The target was the ApeI dehydratase-like domain-containing protein from Cellvibrio.

Target sequence: MVANTPVEVARRPVLIDVKVAQGHVDAQLLVTPELAGFAGHFPDFPILPGVVQLDWAIHYAQEFLLLDEPVVRVERLKFTCPISPNTQLQLSLIYDAGRASVDFRFYRPIEGLKGEDGARELLFSQGRLIYPTESVRT

Starting minibinder sequence: MSESNEEKVYSVDVGVIRKDGKLKVKRYFVTAKSAKELLDKFKEIVEKDYEKNKEKALEYIVQVTEEDSGKPEELFIFYNGKIIN

Co-folded model of the target and the binder:
Amino acid sequence: MVANTPVEVARRPVLIDVKVAQGHVDAQLLVTPELAGFAGHFPDFPILPGVVQLDWAIHYAQEFLLLDEPVVRVERLKFTCPISPNTQLQLSLIYDAGRASVDFRFYRPIEGLKGEDGARELLFSQGRLIYPTESVRT
Amino acid sequence: MSESNEEKVYSVDVGVIRKDGKLKVKRYFVTAKSAKELLDKFKEIVEKDYEKNKEKALEYIVQVTEEDSGKPEELFIFYNGKIIN
């Protein structure tokens, strides 16, 4: 297993529900075990690659925020907890027109615990999508 | 073993943001016996892909994971073929 032949691994989760308000999206996704990102990654403990999560964020930002501009850069990318098969997953997208950016967070609500400061989420990953600014895009 | 020369297998996931705003993700498997060898190998992968795709490619995001542990080791960002982290 030392070949440098690439394998295309990006596929999309099942979209269960989505709520869209002006500049805000919260989507409920199901991470199915059949996703190509799990193949060989890894035996006995499948983990969704972080860059596949980024692909999903970019895709849904374009689709649900109706952005005409292509993403050009990613900032503040962080993967904090692994995502496994059959995870029911929430995606938060928040558009900031002033910065021409979308903040994304993949997370899951945590039930049964009374949060110390109301923080009742398990964060899987987050980042900031950067789009072209103002009048110039080619 | 901390700084052994032991050969290890890594998963290298390469995401490239293209000018059309789409991300393409490709997975490579790489062996290396040191951090320097590993870095040299995935830099070569990115550089070769960039040379083939520089009309379309904007930014590379590379995640390297050691196969035995499953833990991500490091995240690298390349712009115009250079690491900007």

Every structure and outcome here was a computed prediction, and none was measured in a lab.

For this binder, the first candidate, I17V/V30Q, was predicted to hinder binding. The binder's Ile17, on strand 1, had rested against the target's Val71, Arg73 and Val74, while Val30, on strand 2, had no steady contact. The changed binder could not be placed reliably. Shortening Ile17 may have thinned its packing, but the two changes could not be judged separately.

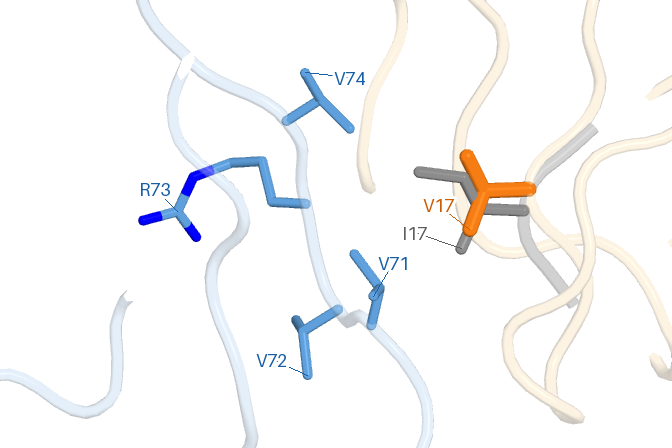
I17V is shown with the old side chain in gray, the new one in orange, and the target's Val71, Val72, Arg73 and Val74 in blue. These views use one predicted model apiece and draw its polar contacts as dashes; the text goes by what most predictions agree on, which may be fewer bonds.

With L58I present, the starting binder's hold on the target was expected to loosen. Leu58, on strand 3, had leaned on the target's Val72, and with isoleucine no dependable complex emerged. The two side chains are the same size, but isoleucine branches nearer the backbone, so shape probably mattered here.

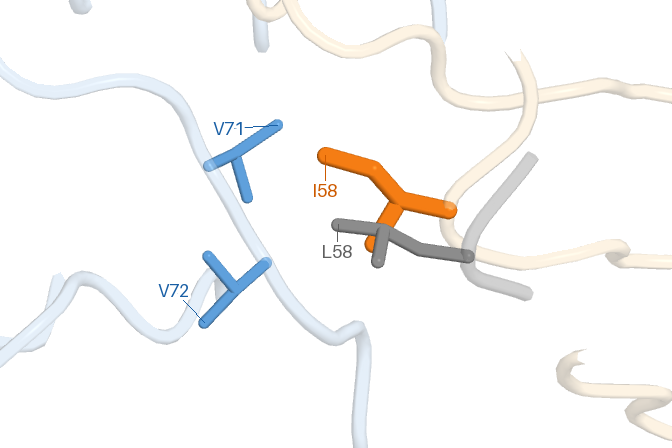
L58I is shown beside the target's Val71 and Val72.

Let's talk about I17T/V30F/E67V. It was predicted to hurt binding, so the starting design stayed. The binder's loop residue Glu67 had touched the target's Phe42, but the new contacts were uncertain. Like valine, threonine shortened position 17, and it also brought a hydroxyl to a largely hydrophobic patch. That was a plausible cost, though the other changes could have contributed.

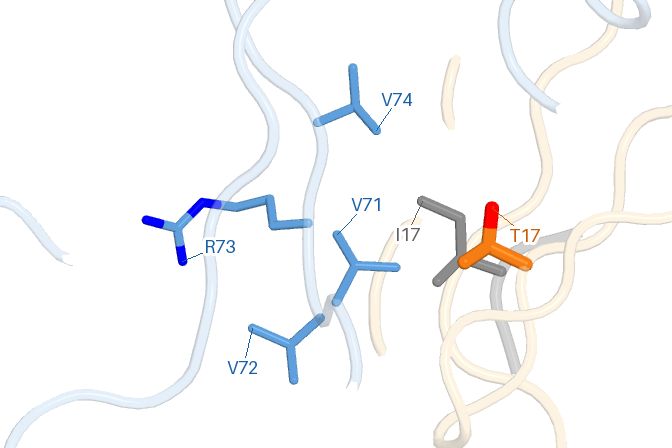
I17T is laid onto the earlier design's pose, near the target's Val71, Val72, Arg73 and Val74.

Where L75I was made, the binder's predicted affinity climbed, giving a new best design so far. On strand 4, Leu75 had met the target's Leu77 and Phe79, whereas Ile75 met only Phe79. Those contacts did not explain the gain. Isoleucine generally suits beta strands and may have steadied this one, although the same swap had been unfavorable at position 58.

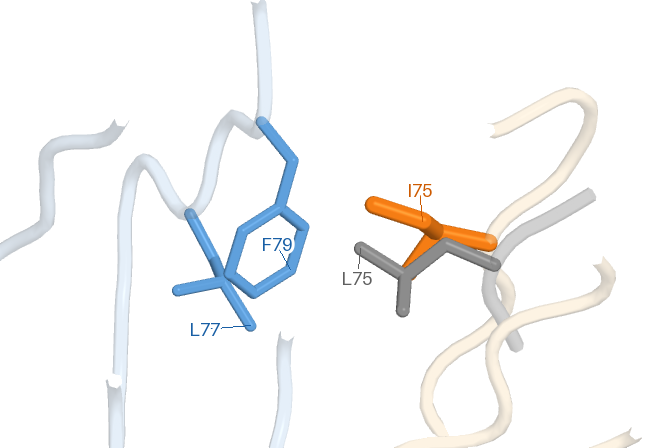
L75I is shown with the target's Leu77 and Phe79.

For this binder, R27M/E67P was predicted to help binding, and both changes were carried forward. Arg27, on strand 2, had hydrogen-bonded to the backbone of the target's Gly37 and Ala39. Methionine gave up those bonds but still lay against Gly37 and His41, and Pro67 kept the contact with the target's Phe42. The binder's Asp13 left the target's Val51 and gained a hydrogen bond to His41. Burying less charge may have helped, as may a stiffer loop, but neither change was tested alone.

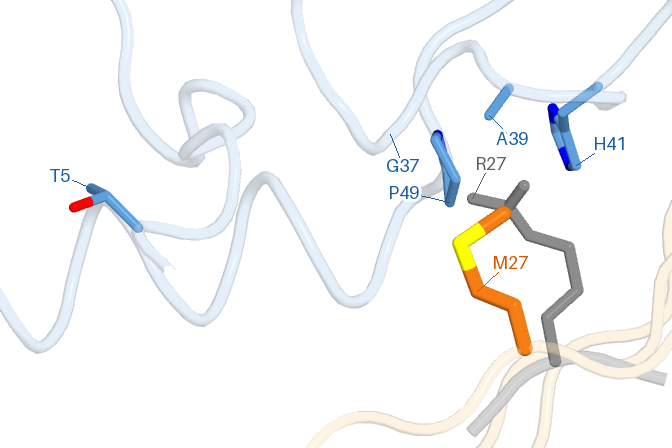
R27M is shown among the target's Gly37, Ala39, His41 and Pro49.

With M27K/I61V/F78L present, the modelled hold loosened greatly, and no reliable placement remained. Lysine put a charge where Met27 had met the target's Gly37 and His41. Valine trimmed Ile61, on strand 3, which had nestled among the target's Val51, Leu54, Val74 and Leu77. The binder's Phe78 had no steady contact, so the other two changes were likelier causes.

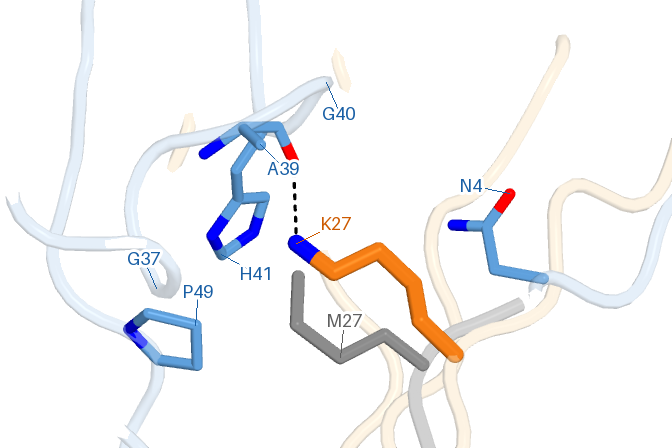
M27K is shown near the target's Gly37, Ala39, Gly40, His41 and Pro49.

Let's talk about D20F/L23Y/E59W. It badly hurt predicted binding and left the binder's position uncertain. Asp20, in a loop, had only grazed the target's Pro70, but Leu23, on strand 2, had sat against Leu54 and Asp55. Glu59, on strand 3, had formed a salt bridge with the target's Arg73 and a hydrogen bond to the Val74 backbone. Tryptophan could not keep that salt bridge, and the new rings may have crowded the interface.

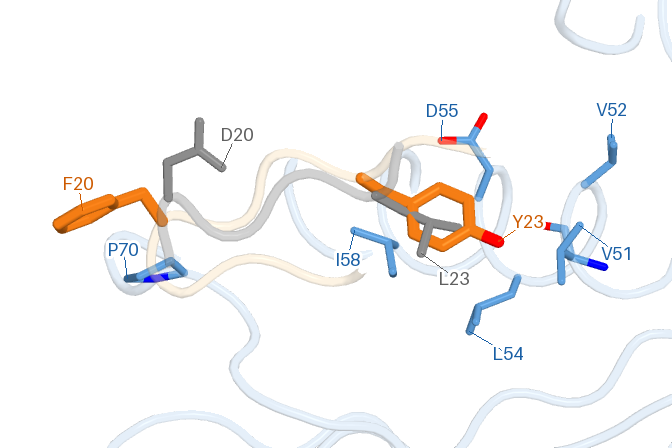
L23Y and D20F are laid onto the earlier design's pose, near the target's Leu54, Asp55, Ile58 and Pro70.

Where L23N/L58F was made, predicted affinity fell steeply, and there was no trustworthy complex to inspect. Asparagine would have offered a polar amide to the target's hydrophobic Leu54, while phenylalanine would have needed more room beside the target's Val72. Either could have been responsible, and both leucines stayed.

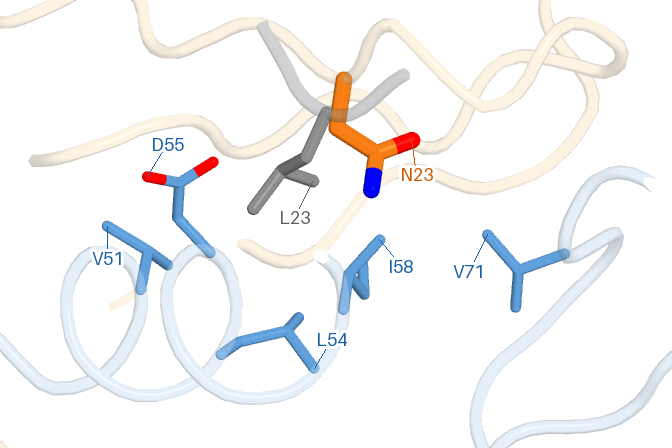
L23N is laid onto the earlier design's pose, beside the target's Val51, Leu54, Asp55 and Ile58.

For this binder, M27K/Q63I was predicted to hinder binding severely. Gln63, on strand 3, had hydrogen-bonded to the backbone of the target's Gly50 and touched Phe79. An isoleucine side chain could not make that bond, though the new contacts could not be established. Lysine at 27 was also a suspect, having now appeared in two large losses.

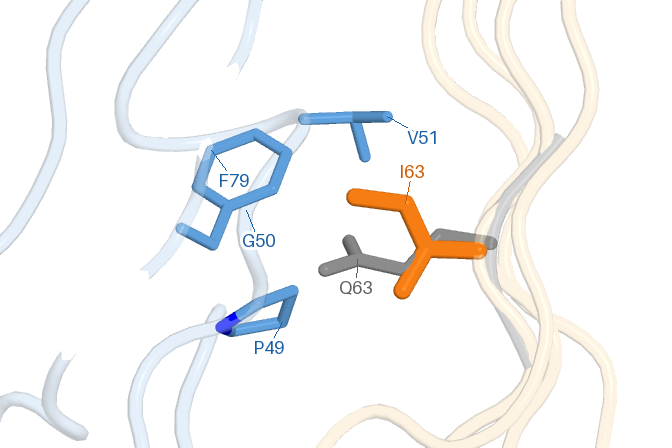
Q63I is laid onto the earlier design's pose, with the target's Pro49, Gly50, Val51 and Phe79.

Provided M27K/E73I was present, the hold was expected to loosen sharply. Lys27 merely brushed the target's Ala39 and Pro49, abandoning methionine's fit against Gly37 and His41. The binder's Ser11 and Asp13 lost their hydrogen bonds to His41, and its Ile61 came away from the target's Val74. Position 73, on the binder's strand 4, made no steady contact before or after, which suggested that lysine had disturbed the region around His41.

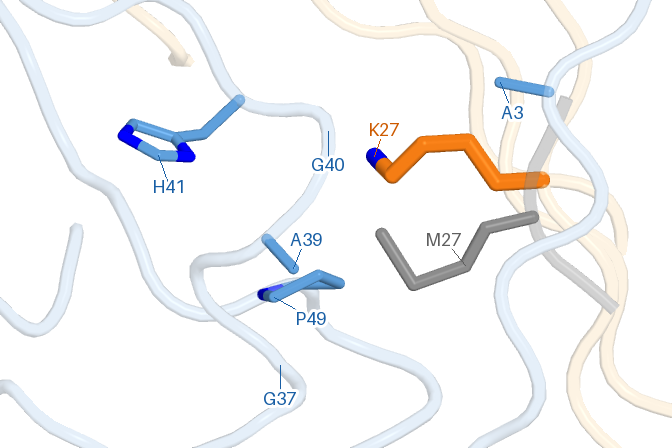
M27K is shown with the target's Gly37, Ala39, His41 and Pro49.

Let's talk about Q63I/P67S/G70S. It helped predicted binding and became the best design so far. Ile63 traded glutamine's hydrogen bond for packing against the target's Gly50 and Val51, while keeping Phe79. In the binder's loop, Ser67 stayed on the target's Phe42, and Ser70, like the glycine before it, had no steady partner. The binder's Asp13 returned from His41 to Val51, and its Ile61 lost Val51 and Leu77. A hydrophobic side chain plausibly suited the surface facing position 63, though the credit could not be divided. Q63I was evidently acceptable in this company, which cast more suspicion on M27K in their earlier pairing.

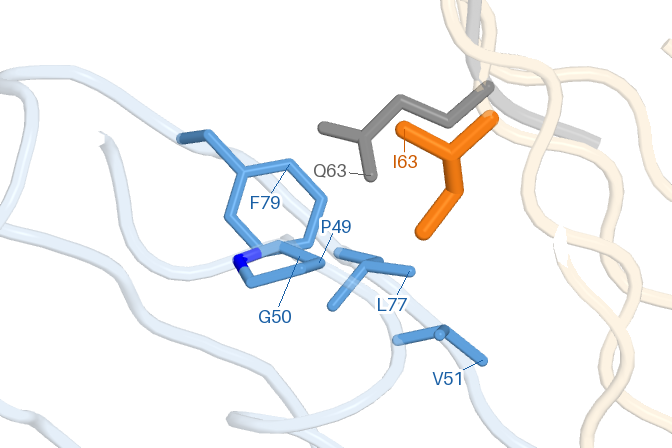
Q63I is shown among the target's Pro49, Gly50, Val51, Leu77 and Phe79.

Where I61V/E66S/S67P was made, predicted affinity was roughly preserved, and the changes were not kept. The shorter Val61 held on to the target's Leu54 but no longer reached Val74. Ser66, on strand 3, skimmed the target's Phe42 as glutamate had, and Pro67 rested on that ring as serine had.

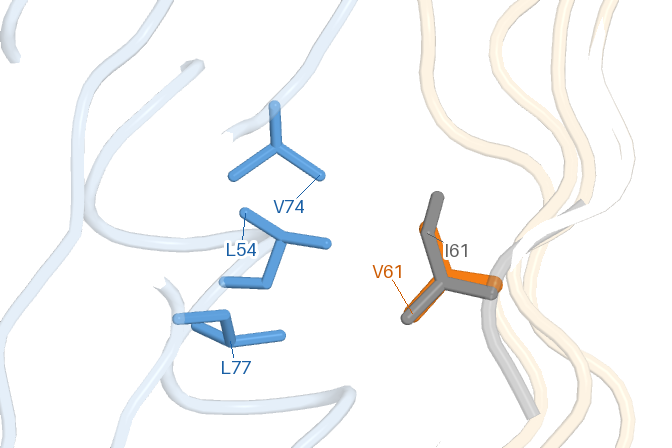
I61V is shown beside the target's Leu54, Val74 and Leu77.

For this binder, E7L/E66S/S67P was predicted to hinder binding greatly, with no dependable arrangement on the target. The two changes near the target's Phe42 had just been tolerated alongside I61V, which pointed toward E7L. Yet the binder's Glu7 lay in a loop with no steady target contact, so the contacts left this loss unexplained.

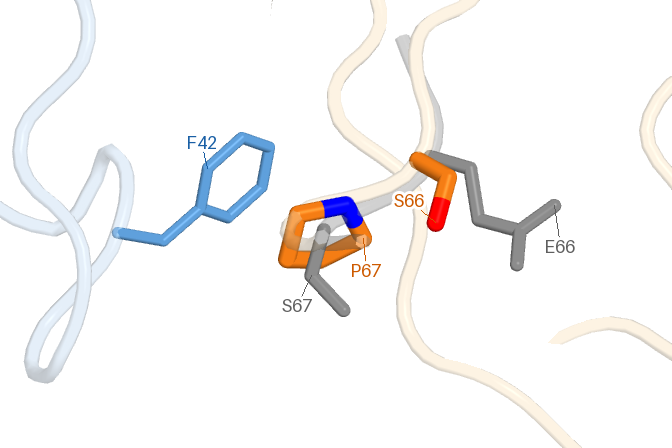
S67P and E66S are laid onto the earlier design's pose, next to the target's Phe42.

Provided R18Q/E66S was present, the hold was expected to tighten, and this candidate became the best design so far. Both before and after, position 18, on strand 1, only grazed the target's Val71, and position 66 only grazed Phe42. The binder's Lys71 did gain a contact with the target's Thr80. The benefit may have been indirect, since contacts at the changed positions did not account for it.

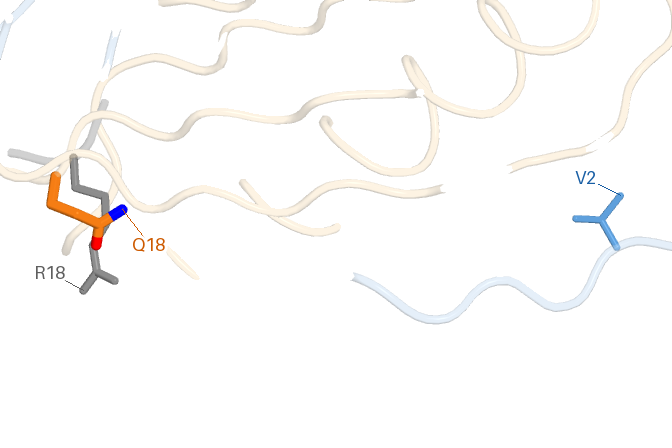
R18Q is shown with the target's Val2.

Let's talk about L23I/Y28S/E59K. It hurt predicted binding badly, and the binder shifted on the target. Ile23 left the target's Leu54 and Ile58 to sit against Ala10, Val52 and Asp55, with a backbone hydrogen bond to Ala10. Lys59 paired with Asp55 in place of Arg73, and Ser28 brushed the target's Val2 and Ala3, where tyrosine had had no steady contact. Other contacts formed, but the binder's Ser11 lost the target's His41 and Phe42. Reversing the charge that faced Arg73 may have encouraged the slide.

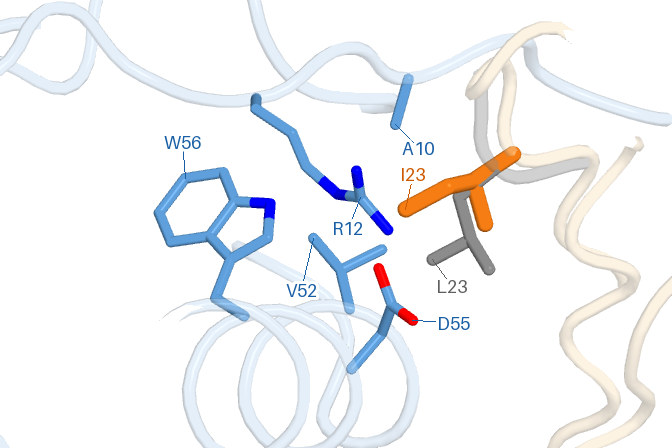
L23I is shown with the old binder laid onto the new pose, near the target's Ala10, Val52 and Asp55.

Where M27K/S67P was made, computed affinity dropped sharply, and the binder again shifted. Met27 had by now settled against the target's His41 and Pro49, but lysine scarcely reached His41. Pro67 kept the target's Phe42. The binder's Ile75 gained Leu77, while its Ile61, Ser70 and Lys71 lost the target's Leu54, Pro82 and Thr80, respectively. Because proline at 67 had been tolerated before, lysine was the likelier cause.

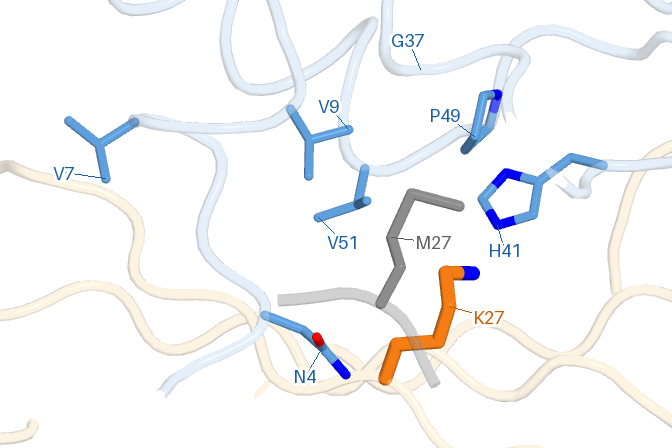
M27K is shown near the target's Val7, Val9, Gly37, His41 and Pro49.

For this binder, L23F/E59Q was predicted to hinder binding severely, and the complex took a different arrangement. Phe23 lay against the target's Val9, Arg11, Val51, Val52 and Asp55, with a backbone hydrogen bond to Val9. Gln59 lost the links to the target's Arg73 and Val74 and only skimmed Ile58. The ring's new contacts apparently could not make up for the arrangement that was lost.

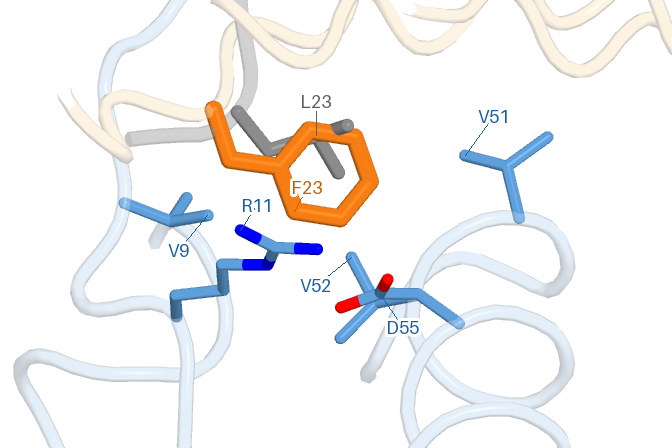
L23F is shown with the old binder laid onto the new pose, among the target's Val9, Arg11, Val51, Val52 and Asp55.

The best design overall was therefore the one reached with R18Q/E66S. It differed from the start by R18Q/R27M/Q63I/E66S/E67S/G70S/L75I and was predicted to bind far better, through a confidently modelled interface.

Final sequence: MSESNEEKVYSVDVGVIQKDGKLKVKMYFVTAKSAKELLDKFKEIVEKDYEKNKEKALEYIVIVTSSDSSKPEEIFIFYNGKIIN

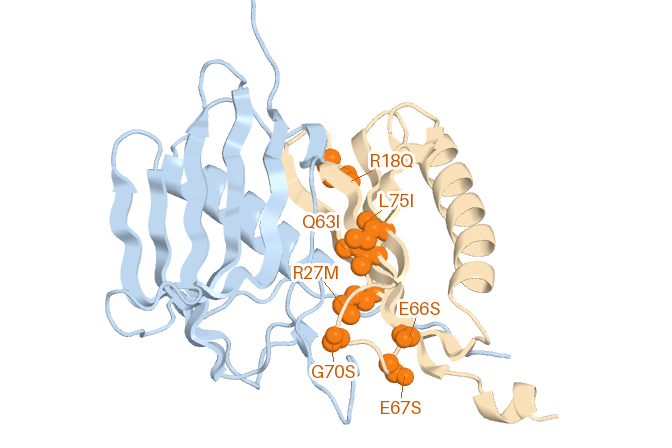
The whole final complex is shown with the target in pale blue, the binder in pale orange, and side chains that differ from the start as orange spheres.

So what did this target want? The predictions favored binder strands lined with aliphatic side chains. Ile17 and Leu58 covered the region around the target's Val72, and Leu23 met Leu54, Asp55 and Ile58. The binder's Val25, Ile61 and Ile63 covered the hydrophobic surface formed by Val51, Leu54, Val74 and Phe79. Its Ile75 also met Phe79, and its uncharged Met27 fitted against His41 and Pro49. Of these preferences, only leucine over isoleucine at 58 and the reverse at 75 rested on single changes.

Around that core, the favored design kept Glu59 paired with the target's Arg73 and bonded to the Val74 backbone, and Ser11 bonded to the target's His41. The binder's small Thr65 and Ser67 lay against Phe42, with proline also workable at 67.

The predictions argued most consistently against lysine at binder position 27 and against replacing Leu23 or Glu59. They also disfavored shortening Ile17 and, less explicably, putting leucine at position 7. All of those changes came in combinations, so each warning remained an inference. Overall, the predictions favored a well-fitted hydrophobic face with an acidic partner for Arg73, and new contacts brought no net gain when the binder moved out of place to make them.